Q: How can a binder cover a site where exposed hydrophobic side chains lie among lysines, arginines and a few acids? The target is a DUF2218 domain-containing protein from Corynebacterium, and the binder is a 92-residue helical minibinder.

Target: MIVTSTARVSIDRPSRYAKQLTSHLGEKLSTSWDPEAERGSVVLVGKGPDHEDQRFAFDGSATCDLVAGDGVLLLHIESPASLVERFENVIGGHLVGFARRDEMKIAFRRGDGSEGLSFESV

Starting binder: SKERTIDDIFRKMFDLMIFDSLAEIKKFEKQIEEIIEKADLPPEIKEKQKKLLKLYVIMAKSGIADPEKNKKIREEQMKLKKEIKKILRESQ

A: It has to bury nonpolar surface while giving nearby charges either partners or access to water. Every structure and binding effect described here is computed, not measured.

Q: What does D20K+S62D do?

A: In the binder's loops, Asp20 pairs with target Lys47 and rests against Phe56, while Ser62 grazes target Arg86. The variant is a poorer predicted binder, with no reliable bound structure. Lysine may be repelled by this basic patch, but the edits cannot be separated.

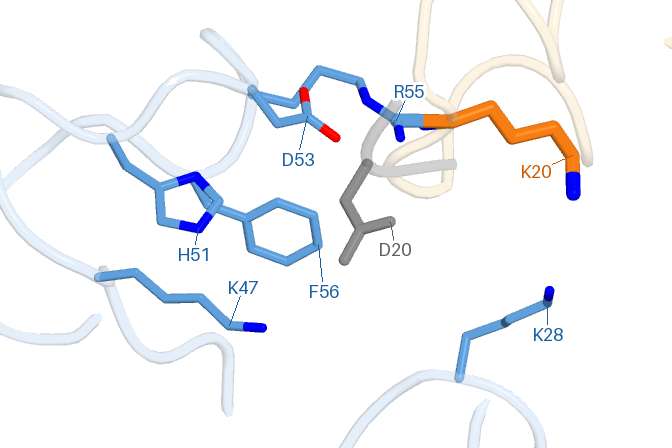
D20K near target Lys28, Lys47 and Phe56, with the old side chain gray, the new one orange and target residues blue. These views use one predicted model apiece and draw its polar contacts as dashes; the text follows the consensus of the predictions, so the two can differ.

Q: And M59A?

A: Met59, in binder helix 3, only brushes target Arg86 and Asn89. The edit is predicted to be damaging, and the binder's placement becomes uncertain. Such light contacts hardly explain this; methionine may support the binder's own fold.

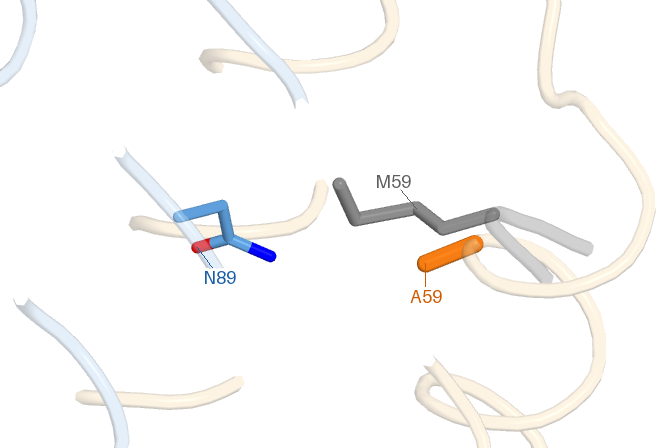
M59A beside target Asn89.

Q: What about G63F?

A: The binder's loop residue Gly63 has no lasting contact with the target. Phenylalanine underperforms in silico and gives no dependable complex. The ring may be too bulky for this spot.

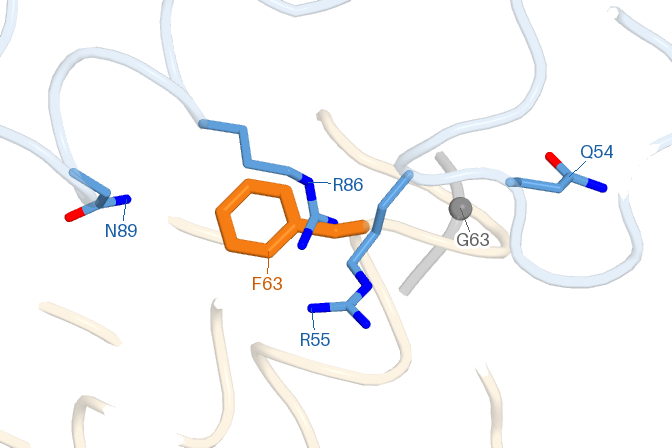
G63F laid onto the earlier design's pose, near target Gln54, Arg55, Arg86 and Asn89.

Q: How does I25L fare?

A: Ile25, in binder helix 2, just reaches target Arg55. The edit is predicted to be tolerated but is not kept. Leucine makes no consistent contact, so this position probably contributes little directly.

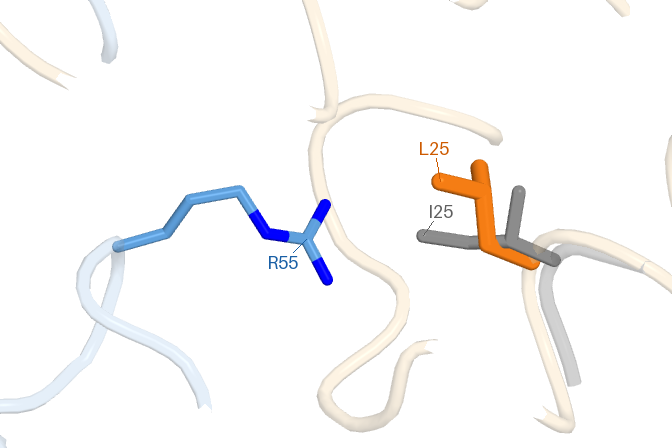
I25L near target Arg55.

Q: What happens with D7E?

A: Asp7, in binder helix 1, forms a salt bridge with target Arg100. The modelled interface deteriorates, leaving no clear binding mode. Since the charge is preserved, glutamate's extra length may be the problem.

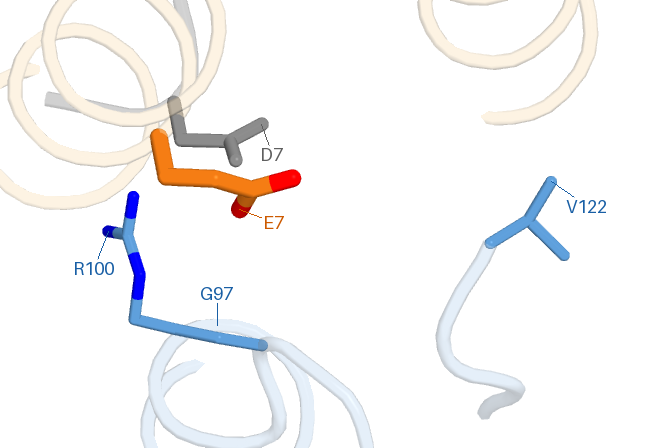
D7E with target Gly97, Arg100 and Val122.

Q: And D7E+M17L?

A: Besides Asp7, this changes Met17, which has a backbone hydrogen bond with target Arg55. The pair underperforms in silico and cannot be placed reliably. D7E alone could account for that, so leucine's effect is unknown.

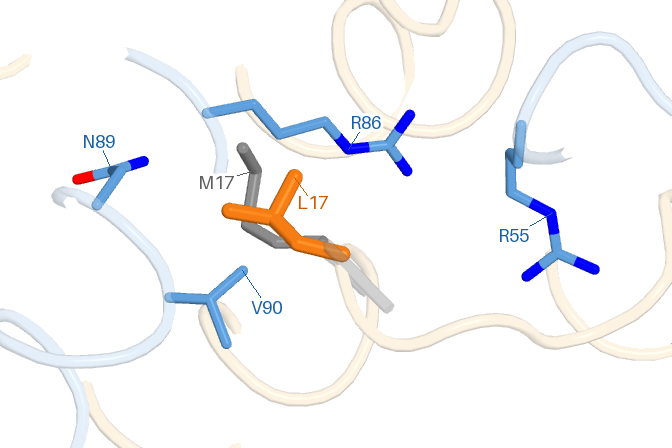
M17L with target Arg55, Arg86, Asn89 and Val90.

Q: What does M59D give?

A: This again replaces the methionine at the fringe of target Arg86 and Asn89. The result is a poorer predicted binder without a well-defined complex. Both alanine and aspartate may deprive helix 3 of useful hydrophobic bulk.

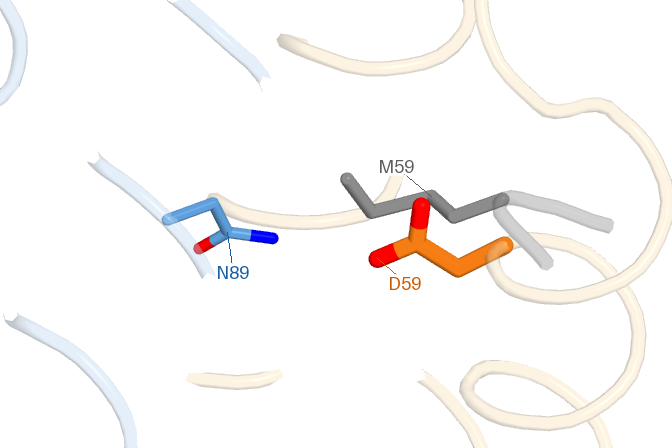
M59D beside target Asn89.

Q: How about R4D?

A: Arg4, in binder helix 1, sits close to the equally positive target Arg100. The edit is predicted to be advantageous and is carried forward. Asp4 forms a salt bridge with Arg100, probably turning repulsion into attraction. Elsewhere, binder Met17 and Met59 gain contacts with target Arg86, and binder Asp20 with target His51.

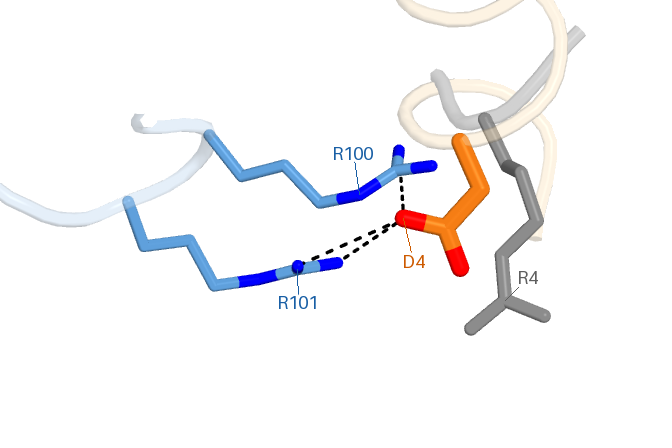
R4D with target Arg100 and Arg101.

Q: What does R11M do on that background?

A: Binder Arg11 lies against target Gly97 and Phe98, hydrogen bonds to the Gly97 backbone, and is also near Arg100. The modelled interface improves greatly, making R4D+R11M the best design so far. Met11 nestles among target His24, His94, Gly97 and Phe98, although binder Leu16 and Met17 lose their backbone bonds with target Arg55. A flexible, neutral chain likely suits this aromatic patch while relieving repulsion.

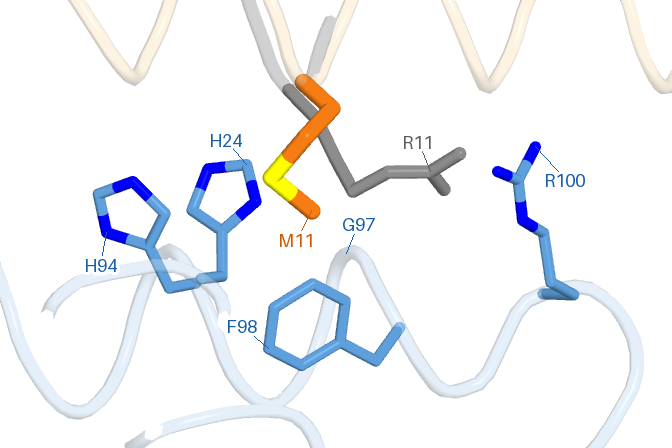
R11M with target His24, His94, Gly97, Phe98 and Arg100.

Q: And D7Q+I18F?

A: Binder Asp7 leans on and pairs with target Arg100, while Ile18, further along helix 1, fits against target Leu25, Lys28 and Val90. This is a far poorer predicted binder, with no trustworthy placement. Lost charge pairing, crowding by the ring, or both could be responsible.

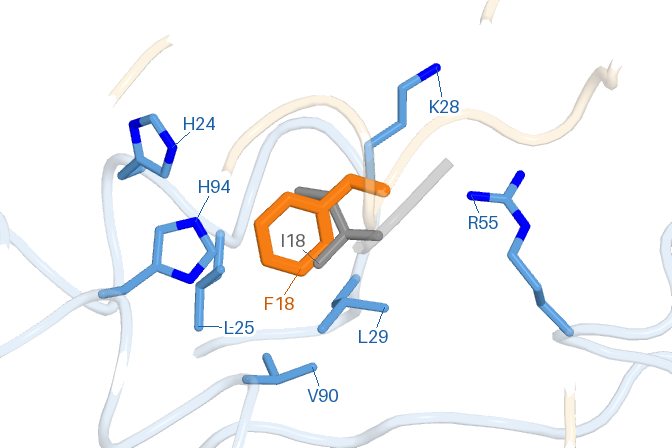
I18F among target Leu25, Lys28, Leu29 and Val90.

Q: What about I18A+F19L?

A: Next to Ile18, the binder's loop residue Phe19 touches target Lys28 and has a backbone hydrogen bond with Arg55. The modelled interface deteriorates sharply. Leu19 keeps both interactions, but Ala18 exchanges isoleucine's partners for target Leu29. Lost packing at position 18 is the likelier cause, though it is not isolated.

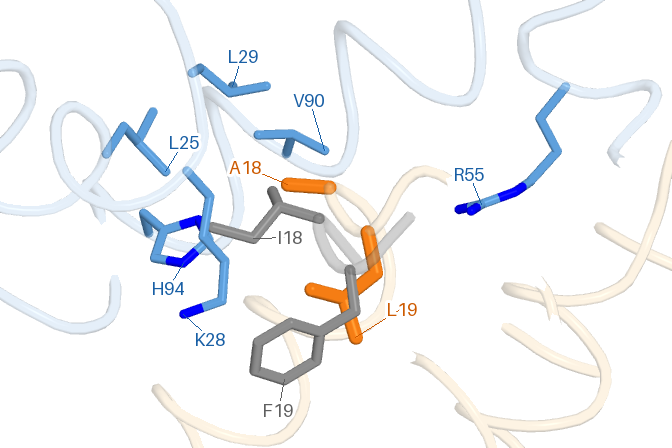
I18A+F19L with target Leu25, Lys28, Leu29, Arg55 and Val90.

Q: How does R74E fare?

A: Arg74, in binder helix 4, forms a salt bridge with target Glu85 and lies against Leu117. The reversal is predicted to be severely damaging. Glu74 still touches Leu117, but the bridge is gone, and binder Phe19 shifts its backbone bond from target Arg55 to Arg86. Setting an acid opposite Glu85 probably unsettles the interface.

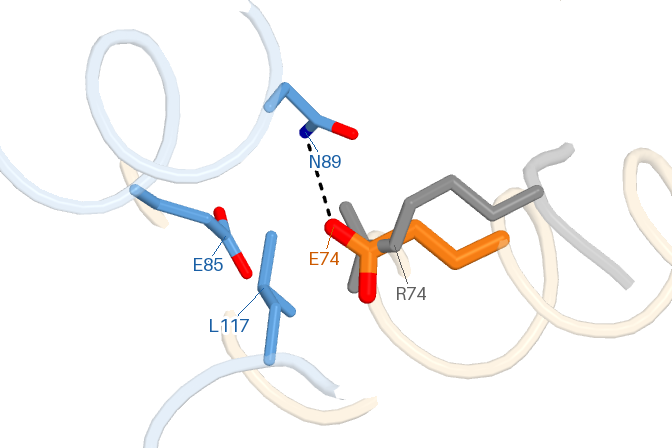
R74E with target Glu85, Asn89 and Leu117.

Q: What happens with D20R+A60E?

A: Binder Asp20 contacts target Lys47 and Phe56, and Ala60 in helix 3 has a backbone bond with target Arg55. The pair underperforms badly in silico. Arg20 pairs with target Glu27 but approaches Lys28, while Glu60 pairs with target Arg55 and Arg86. Binder Asp7 switches its bridge from target Arg100 to Arg101, and Met11 loses target His24 and His94. The new salt bridges may come at the cost of helix 1's fit.

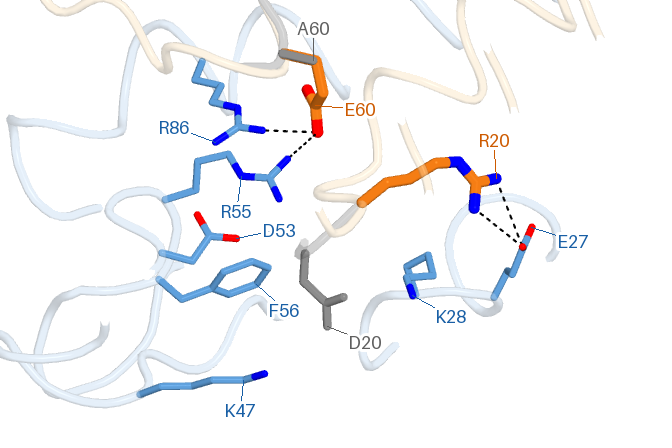
D20R+A60E with target Glu27, Lys28, Lys47, Arg55 and Arg86.

Q: And D20N?

A: This neutralizes the acid paired with target Lys47. Predicted binding is about unchanged, and the edit is not kept. Asn20 makes a backbone bond with target Arg55, and neighboring contacts rearrange. The Lys47 bridge thus seems dispensable, suggesting that the earlier trials here suffer from positive charge or their accompanying edits.

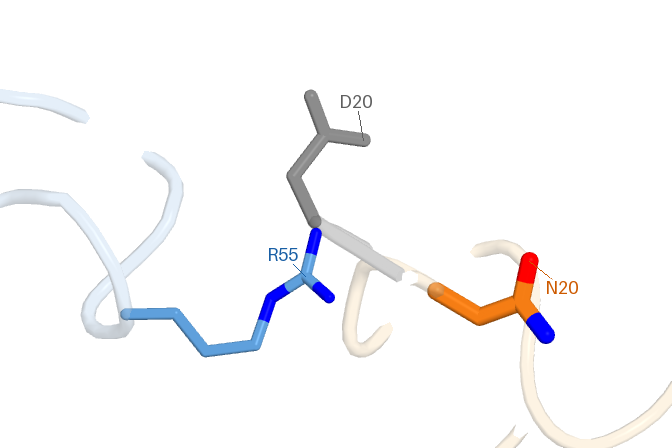
D20N near target Arg55, with the old binder laid onto the new pose.

Q: What does F19A+G63A do?

A: Binder Phe19 contacts target Lys28 and Arg55, while Gly63 now grazes that same arginine. The variant outperforms the best design so far in silico, and both edits are kept. Ala19 retains the backbone bond with Arg55, Ala63 meets target Gln54, and binder Asp20 moves from target Lys47 toward Lys28. Binder Met11 and Ile18 lose some packing. The loops may settle more comfortably, but neither edit can be credited alone.

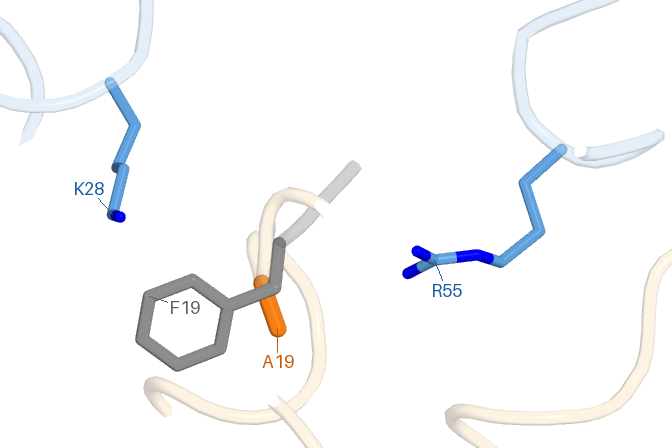
F19A with target Lys28 and Arg55.

Q: How about L22I?

A: Leu22, in binder helix 2, skims target Asp53 and Arg55. The edit is predicted to be tolerated and is not adopted. Isoleucine stays just as peripheral, which probably explains the result, although binder Met11 regains contact with target His94.

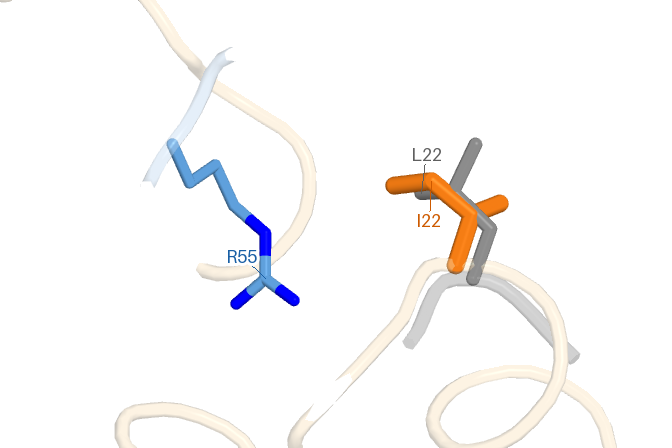
L22I near target Arg55.

Q: Which design comes out best overall?

A: The one carrying R4D+R11M+F19A+G63A, a far better predicted binder than the start, with a confidently modelled interface.

Its sequence: SKEDTIDDIFMKMFDLMIADSLAEIKKFEKQIEEIIEKADLPPEIKEKQKKLLKLYVIMAKSAIADPEKNKKIREEQMKLKKEIKKILRESQ

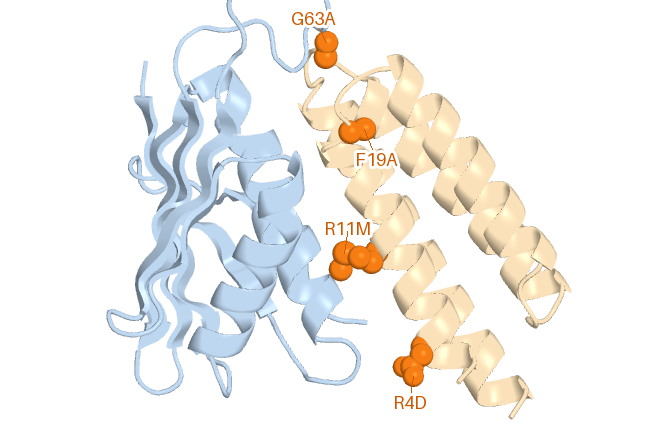
The whole final complex, with the target pale blue, the binder pale orange and the side chains of R4D+R11M+F19A+G63A as orange spheres.

Q: What does this target want from a binder?

A: The predictions favor a hydrophobic face on helix 1: methionine at 11 against target His24 and Phe98, phenylalanine at 14 against target Gly93 and His94, and isoleucine at 18 against target Lys28 and Val90. Among them, binder Asp15 hydrogen bonds to both histidines, though positions 14 and 15 are untested.

Around that face, they favor complementary charges. Aspartates at binder positions 4, 7 and 8 suit target Arg100, although only Asp8 retains a salt bridge in the final model. Binder Asp20 and Glu24 pair with target Lys28, and helix 4 offers Arg74 to target Glu85 and Lys82 to target Glu120. In the loops, alanines at 19 and 63 are favored together, and neutral asparagine is tolerated at 20.

They argue against arginine near target Arg100, an acid at binder position 74, lengthening Asp7, shrinking or charging Met59, and a large ring at 63. With less certainty, because those edits come in pairs, they also disfavor resizing Ile18 or placing positive charge at 20.